Client: The target is the CRISPR-associated protein Csx16 from Pseudomonadota: MTVWFVSRHEGALAWIRQQPQWRIDRFVAHLDINEIAAGDTVLGTLPVHLAAQVCEKGAAFYFLQIQQPQERRGSEYSADEMAQIGARLQRFDVREISDE

The starting nanobody is: ELQLVESGGGLVQAGGSLTVSCAASGFTFSDYLMGWSRQAPGKERELVAGIDSGGRVMYADTVKGRFTISRDNAKNTLYLQMNSLKPEDTAMYYCARITIDSATLLDSIYWGQGTQVTVSG

A model of the two together, with the target as the first chain:
Amino acid sequence: MTVWFVSRHEGALAWIRQQPQWRIDRFVAHLDINEIAAGDTVLGTLPVHLAAQVCEKGAAFYFLQIQQPQERRGSEYSADEMAQIGARLQRFDVREISDE
Amino acid sequence: ELQLVESGGGLVQAGGSLTVSCAASGFTFSDYLMGWSRQAPGKERELVAGIDSGGRVMYADTVKGRFTISRDNAKNTLYLQMNSLKPEDTAMYYCARITIDSATLLDSIYWGQGTQVTVSG
């Protein structure tokens, strides 16, 4: 059981290290879906098609989101700024629409 | 100019159903990840459902199995069908356009003005 944090954003990386409820085993800039196993947990921001593959493999997906409209300033957000813009992790079940 | 206009909110009894909708304009609706967020009084806004341009859907655990997101790209309209409503679903519901920038991996979320859903009972 491995807990992954997927982000290239320096403020997001600093922010997650300040969240005492999370213990991260792997920090990666890009998710390699082939390394994800059932029972793993994946935190961060992914394209939705990769998030769907994470869930299909039986891993949990937690989406890193901000709650306020922001200009994208990626590497300029500190951990404190991430908290101010309402950064949070929320679990989602992501899947392809079944149109049987 | 980008606009998101929600409608369809109202008062409903617990166990009931309601559909809210969002009319989108000012951008190419079919290209975007769209979603619904909600905010109850005194609580943080939370994303509850999303649907991407490729037909993938995502649901928060608190609404999975009860809520269904859908889109009509020809009408530039987003829907949320809410079934088995509970008092804790009472919130302002916001239509959201969500942009994921893989270079920064942070979301940019654009919201409408919201539509109130109140579940009594």

How does it sit?

Consultant: All structures and binding effects here are computed, not measured. Numbering is sequential along each chain. The binder's CDR2 pairs backbone to backbone with target Asp93, Arg95 and Ile97. Framework Leu47 rests on target Phe63 and Phe92, while CDR3 reaches target His9, Thr45 and Met82.

Client: Does R56Y do anything to binding?

Consultant: Yes, it strengthens predicted binding and is kept. Binder Arg56 lay against target Val48, His49 and Glu96. Tyrosine gives up the Glu96 salt bridge but retains those neighbours and adds Ala52 and Arg95, suggesting that a ring suits this partly nonpolar patch.

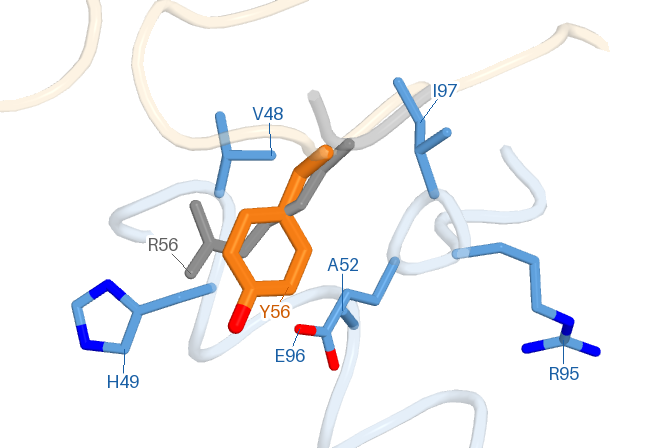
R56Y, old side chain gray and new orange, with target residues including Val48, His49 and Ala52 in blue. Here and below, any dashes link polar atoms that lie close in one sampled model; the text goes by what most predictions agree on, which may be fewer bonds.

Client: With Y56E+V57K, should we expect improvement?

Consultant: No, expect a large decline. No reliable pose emerges. Binder Tyr56 covered the target's Val48 patch and Val57 touched target Ile97. Charges may fit poorly there, especially near target Glu96 and Arg95.

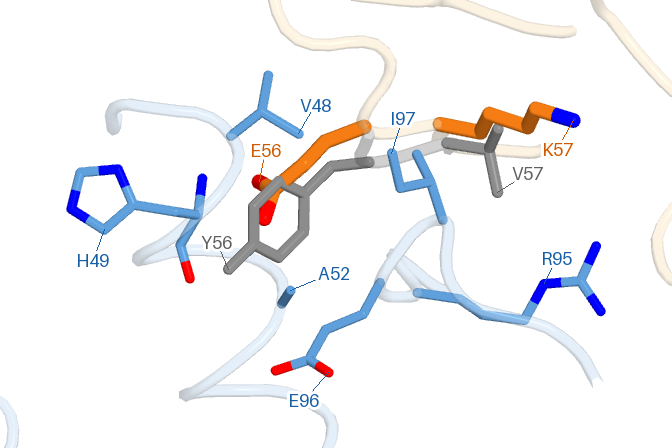
Y56E+V57K beside target Val48, Arg95, Glu96 and Ile97.

Client: Where does M58K land relative to the best design so far?

Consultant: Far below it, with no dependable predicted pose. Binder Met58 lay against target Val94, so lysine probably brings a charge into a greasy spot.

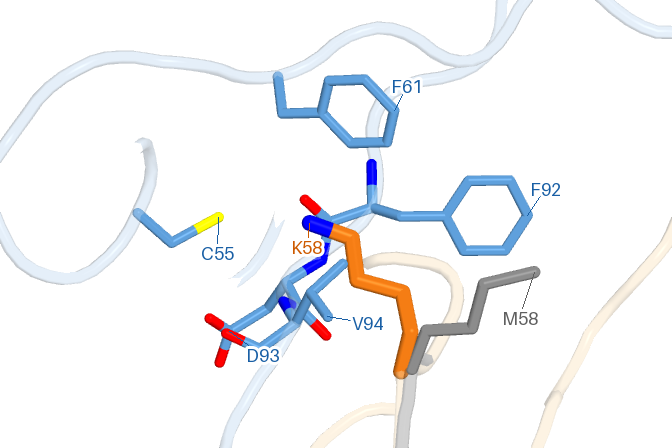
M58K overlaid on the earlier pose, near target Phe92 and Val94.

Client: Is binding worse or better with D107Y+S108N?

Consultant: Better in the prediction, and both swaps stay. Both old residues only grazed target Gln68. Binder Tyr107 now meets target Phe63 and hydrogen-bonds to the Leu46 backbone, while binder Asn108 remains peripheral. Tyrosine looks the likelier contributor, though the swaps arrive together.

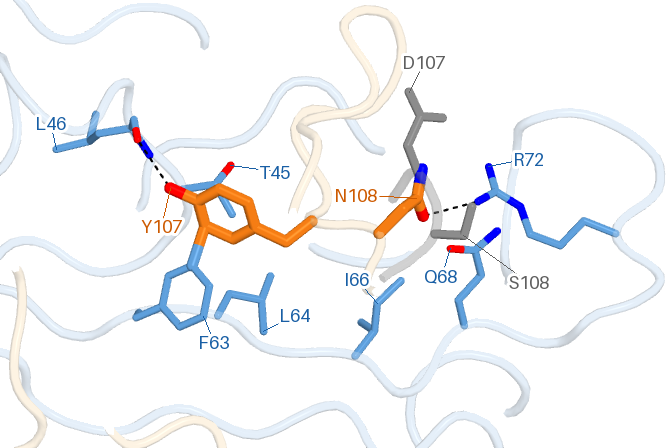
D107Y+S108N near target Leu46, Phe63 and Gln68, with the old binder overlaid on the new pose.

Client: Does T104S change binding at all?

Consultant: Not really, it's predicted to be neutral, so binder Thr104 stays. Losing its methyl loosens contact with target His9 and Ser75, apparently at little cost.

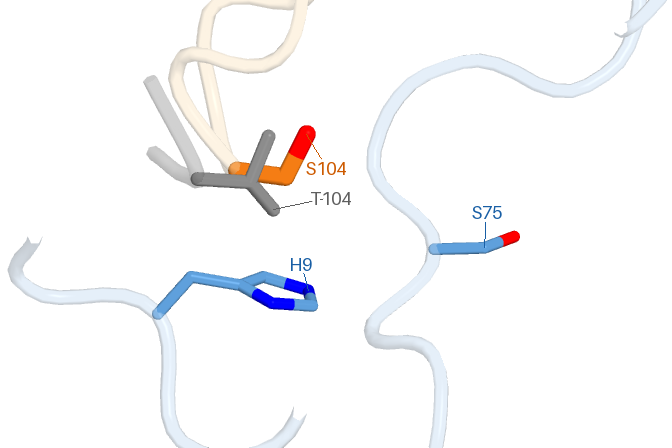
T104S beside target His9 and Ser75.

Client: Should V57F+L106R+I109T improve the binder?

Consultant: No, expect a steep decline, with no trustworthy pose. Binder Val57 contacted target Ile97, Leu106 met target His9 and Met82, and Ile109 skimmed target Gln68. Added bulk or charge could disrupt that packing, but no single swap can be blamed.

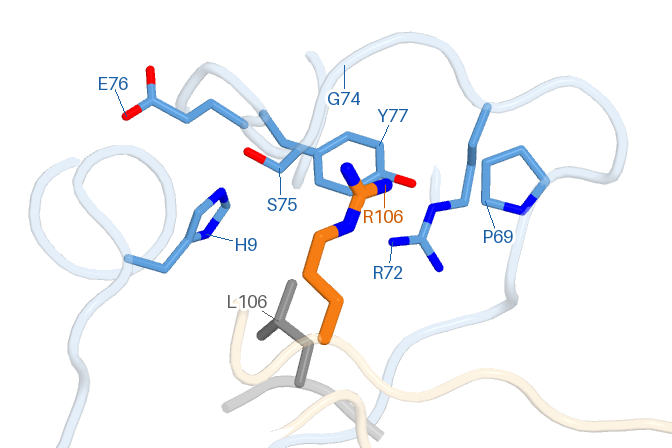
L106R overlaid on the earlier pose, near target His9, Arg72 and Tyr77.

Client: Where does L105D+L106Q+Y107M land?

Consultant: Below the best design so far, as modelled. Binder Asp105 forms a salt bridge with target Arg8, where leucine had packed. However, Gln106 trades target His9 and Met82 for Ile66 and Tyr77, and Met107 loses the bond to target Leu46. The new polar contacts may not repay the cost of shedding water.

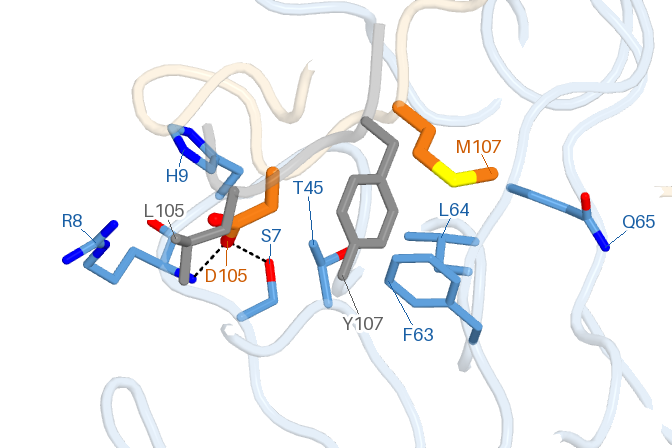
Y107M and L105D with target Arg8, His9 and Phe63.

Client: Is binding worse or better with A103S?

Consultant: Neither, predicted binding is unchanged, and binder Ala103 stays. Both side chains merely brush target Arg8, leaving the hydroxyl little to do.

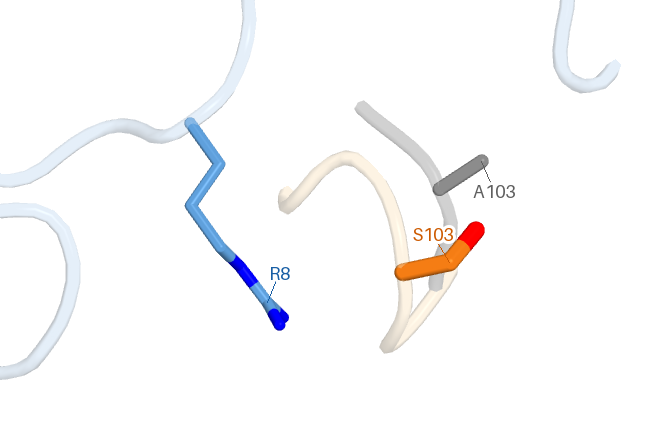
A103S beside target Arg8.

Client: Does Y59V+Y107E do anything?

Consultant: Not really, it's computed as neutral and isn't kept. Binder Val59 preserves the backbone bond to target Asp93, which needs no ring. Glu107 still lies on target Phe63 and exchanges the Leu46 bond for bonds to Ile66 and Gln68, perhaps an even trade.

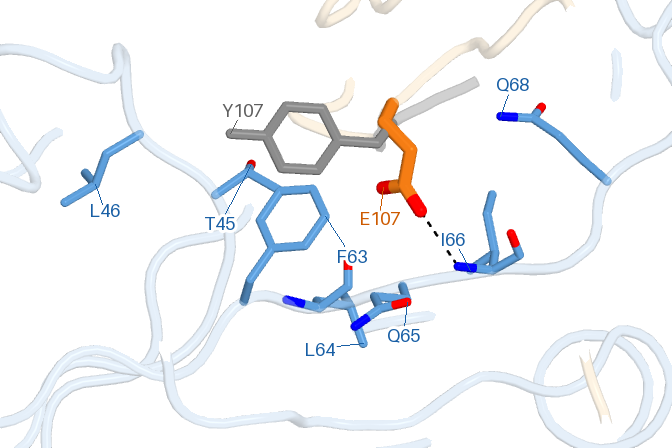
Y107E among target Leu46, Phe63, Ile66 and Gln68.

Client: If we introduce Y56W+D101I+L105F, should we expect improvement?

Consultant: No, expect a decline. Binder Trp56 exchanges target Ala52 for Arg95. Phe105 reaches target His9, Ile66 and Tyr77 but loses Arg8 and the backbone bond to Thr45. Binder position 101 has no lasting contact either way, and the cause remains unclear.

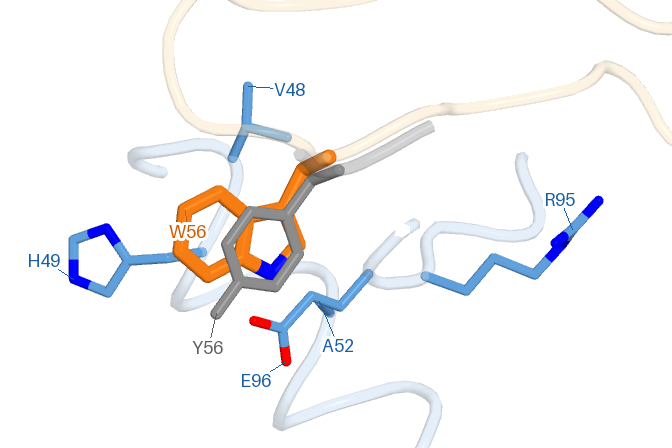
Y56W against target Val48, His49, Ala52 and Glu96.

Client: Where does A103S+T104N+Y107D fall?

Consultant: Far below the best design so far, by prediction. Binder Asn104 loses threonine's packing against target His9 and Ser75. Asp107 retains target Phe63 without the Leu46 bond, and binder Leu105 loses its bond to target Thr45. Since A103S alone is neutral, the other swaps look more responsible.

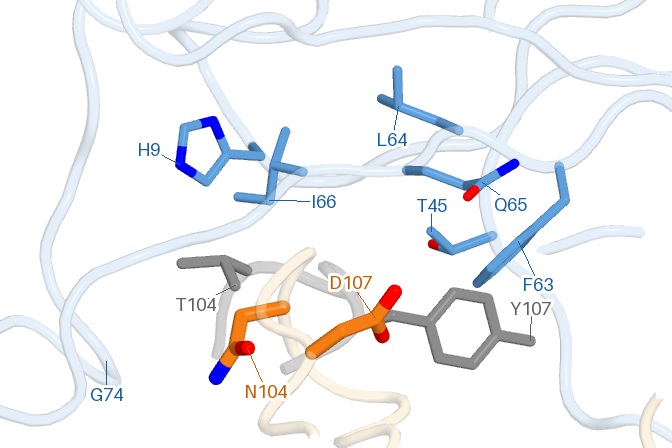
Y107D and T104N near target His9, Thr45 and Phe63.

Client: Is binding worse or better with I51V+A103Y?

Consultant: Neither, as modelled, so the pair is dropped. The shorter binder Val51 eases away from target Ile97, and Tyr103 finds no stable partner where alanine grazed target Arg8. Neither contact seems to carry much weight.

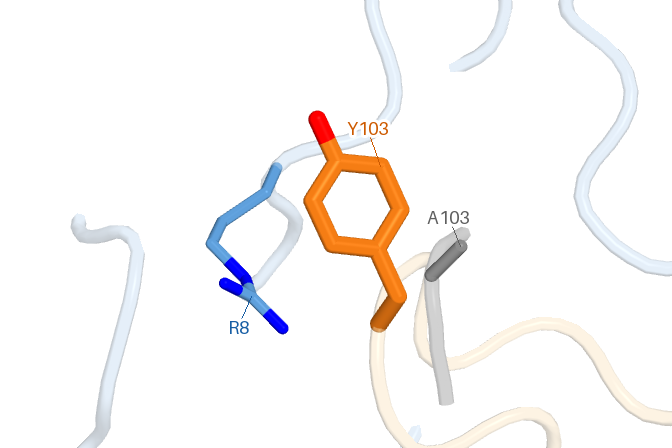
A103Y near target Arg8.

Client: Does D101Y affect binding?

Consultant: Yes, it greatly weakens predicted binding, leaving no credible pose. Binder Asp101 has no persistent target contact at this stage, so the contacts don't explain this. It might support the loop's shape.

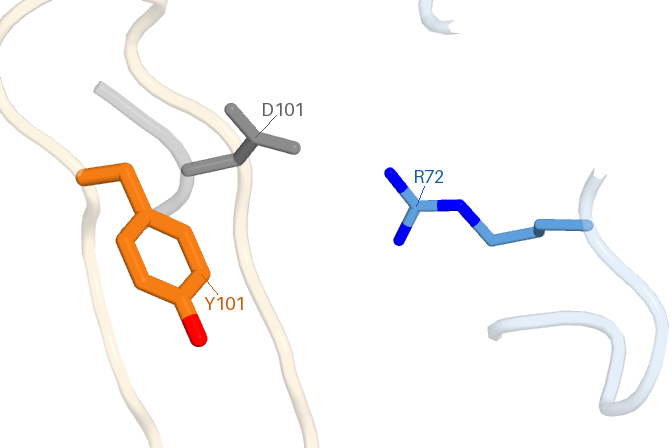
D101Y overlaid on the earlier pose, near target Arg72.

Client: Should we expect a gain from V57R+L106S+Y107K?

Consultant: No, expect a large loss, with no reliable placement. The old side chains packed against target Ile97, Met82 and Phe63, respectively. Two positive charges and a small polar group plausibly suit those nonpolar partners badly.

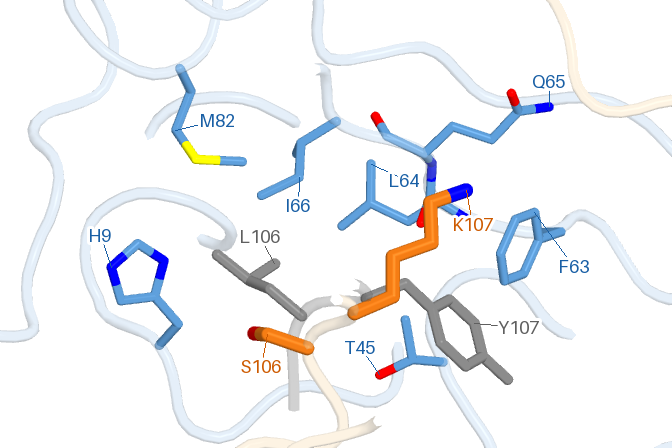
Y107K and L106S overlaid on the earlier pose, near target His9, Phe63 and Met82.

Client: Where does Y56R+D101S+Y107N land?

Consultant: Below the best design so far in predicted binding. Binder Arg56 regains its salt bridge to target Glu96 but loses Ala52. Asn107 leaves target Phe63 and Leu46 for Ile66, and binder Ser101 has no steady partner. Removing both rings may outweigh the restored bridge.

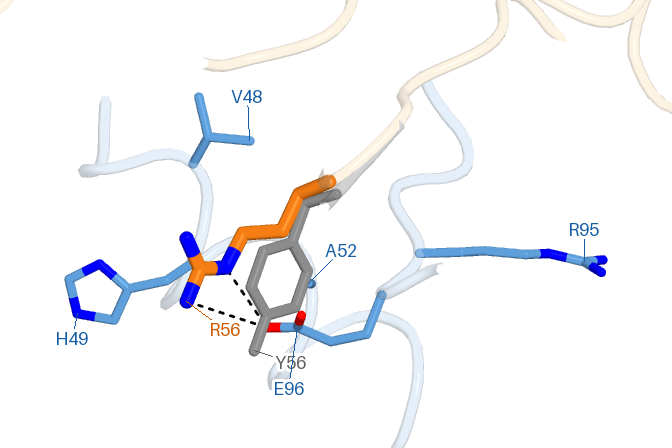
Y56R beside target Val48, Ala52 and Glu96.

Client: Is binding worse or better with T104Q+Y107F?

Consultant: Neither, the prediction is level, and neither swap stays. Binder Gln104 only skims target His9 and Ser75, while Phe107 loses target Phe63 and Leu46 and just grazes Ile66. Those tyrosine contacts therefore seem dispensable here.

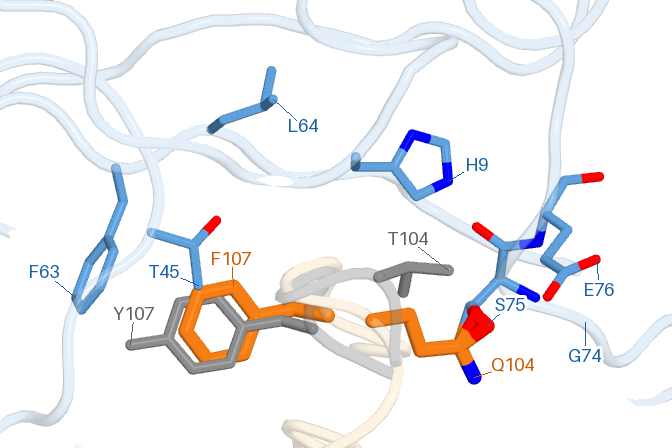
Y107F and T104Q with target His9, Phe63 and Ser75.

Client: Does Y56D+I100Y+Y107F make any difference?

Consultant: Yes, it sharply weakens modelled binding. Binder Asp56 abandons the target's Val48 patch and sits near the like-charged Glu96, while binder Gly55 loses its backbone bond to target Ile97. Tyr100 loses a faint contact with target Leu46, and Phe107 rests on target Thr45 and Phe63. Repulsion is a plausible cause, though not isolated.

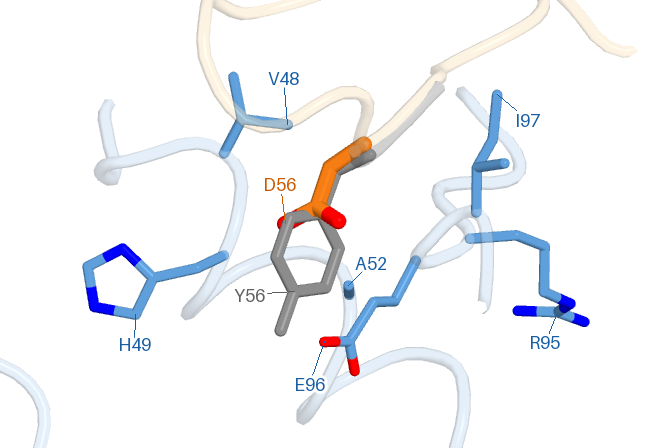
Y56D near target Val48, Glu96 and Ile97.

Client: Would I51L+D52G improve the binder?

Consultant: No, expect a decline. Binder Leu51 loosens contact with target Ile97. Gly52 lacks the side chain that met target Val48, and binder Leu33 loses Val48 too. Since I51V similarly loosens its contact in a neutral design, uncovering Val48 seems the likelier cost.

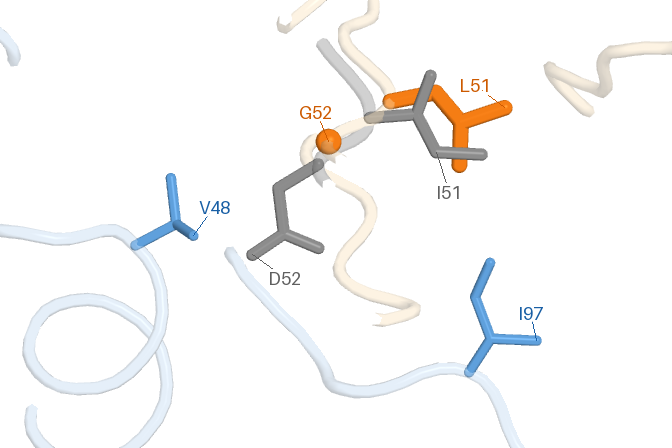
I51L+D52G beside target Val48 and Ile97.

Client: Where does L33F+L105P+L106G land?

Consultant: Above the best design so far in the prediction, and all three are kept. Binder Phe33 adds target Phe63 to its Val48 contact. Pro105 leaves target Arg8 and Thr45 for His9, Ile66, Tyr77 and Met82, taking over binder Leu106's role, while Gly106 makes only light contact. Binder Asp101 gains a salt bridge to target Arg73, and Ser102 and Thr104 gain backbone bonds to target His9. Rigid proline beside flexible glycine may reshape the loop, but no swap earns credit alone.

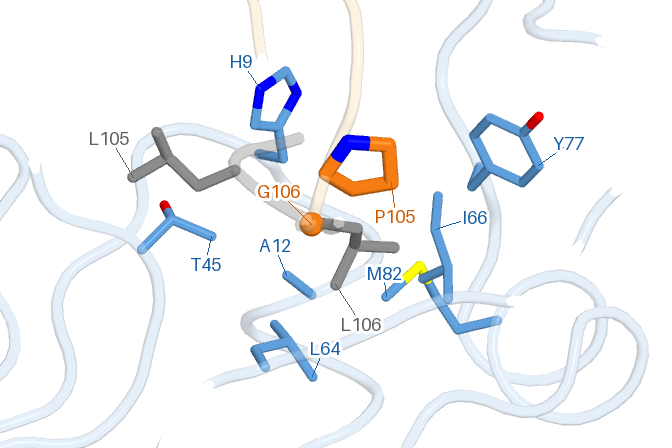
L105P and L106G near target His9, Ile66, Tyr77 and Met82, with the old binder overlaid on the new pose.

Client: Which design is best overall?

Consultant: The one carrying L33F+R56Y+L105P+L106G+D107Y+S108N, with a confidently modelled interface and far better predicted binding than the start: ELQLVESGGGLVQAGGSLTVSCAASGFTFSDYFMGWSRQAPGKERELVAGIDSGGYVMYADTVKGRFTISRDNAKNTLYLQMNSLKPEDTAMYYCARITIDSATPGYNIYWGQGTQVTVSG

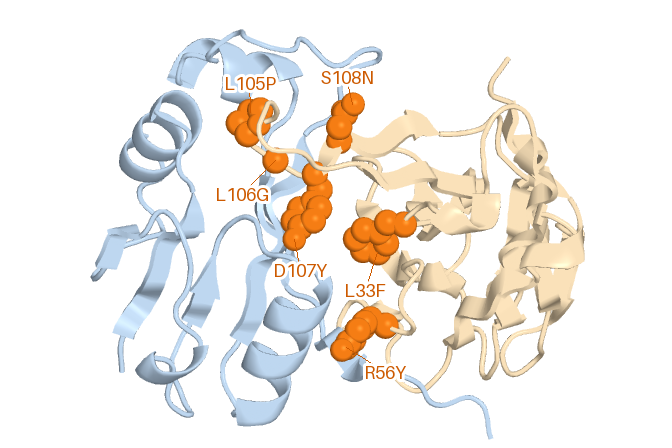
The final complex, target pale blue and binder pale orange, with side chains changed from the start as orange spheres.

Client: What does this target want from a binder?

Consultant: The predictions favor backbone pairing from binder positions 55, 57 and 59 along target Asp93 to Ile97, with nonpolar cover beside it. That means binder Tyr56 and Phe33, supported by Asp52, around target Val48, binder Val57 on target Ile97, and binder Leu47 and Met58 over target Phe63 and Phe92.

In CDR3, they favor keeping Asp101 and pairing Pro105 with Gly106 near target His9 and Ile66. Binder Tyr107 suits target Phe63, although glutamate and phenylalanine hold level in some combinations. Binder side chains 59, 103 and 104 appear to tolerate some change.

They disfavor lysine at binder position 58 and tyrosine at 101. Less certainly, because these swaps come in groups, they argue against acids at 56, positive charge or extra bulk at 57, glycine at 52, and short polar side chains at 107.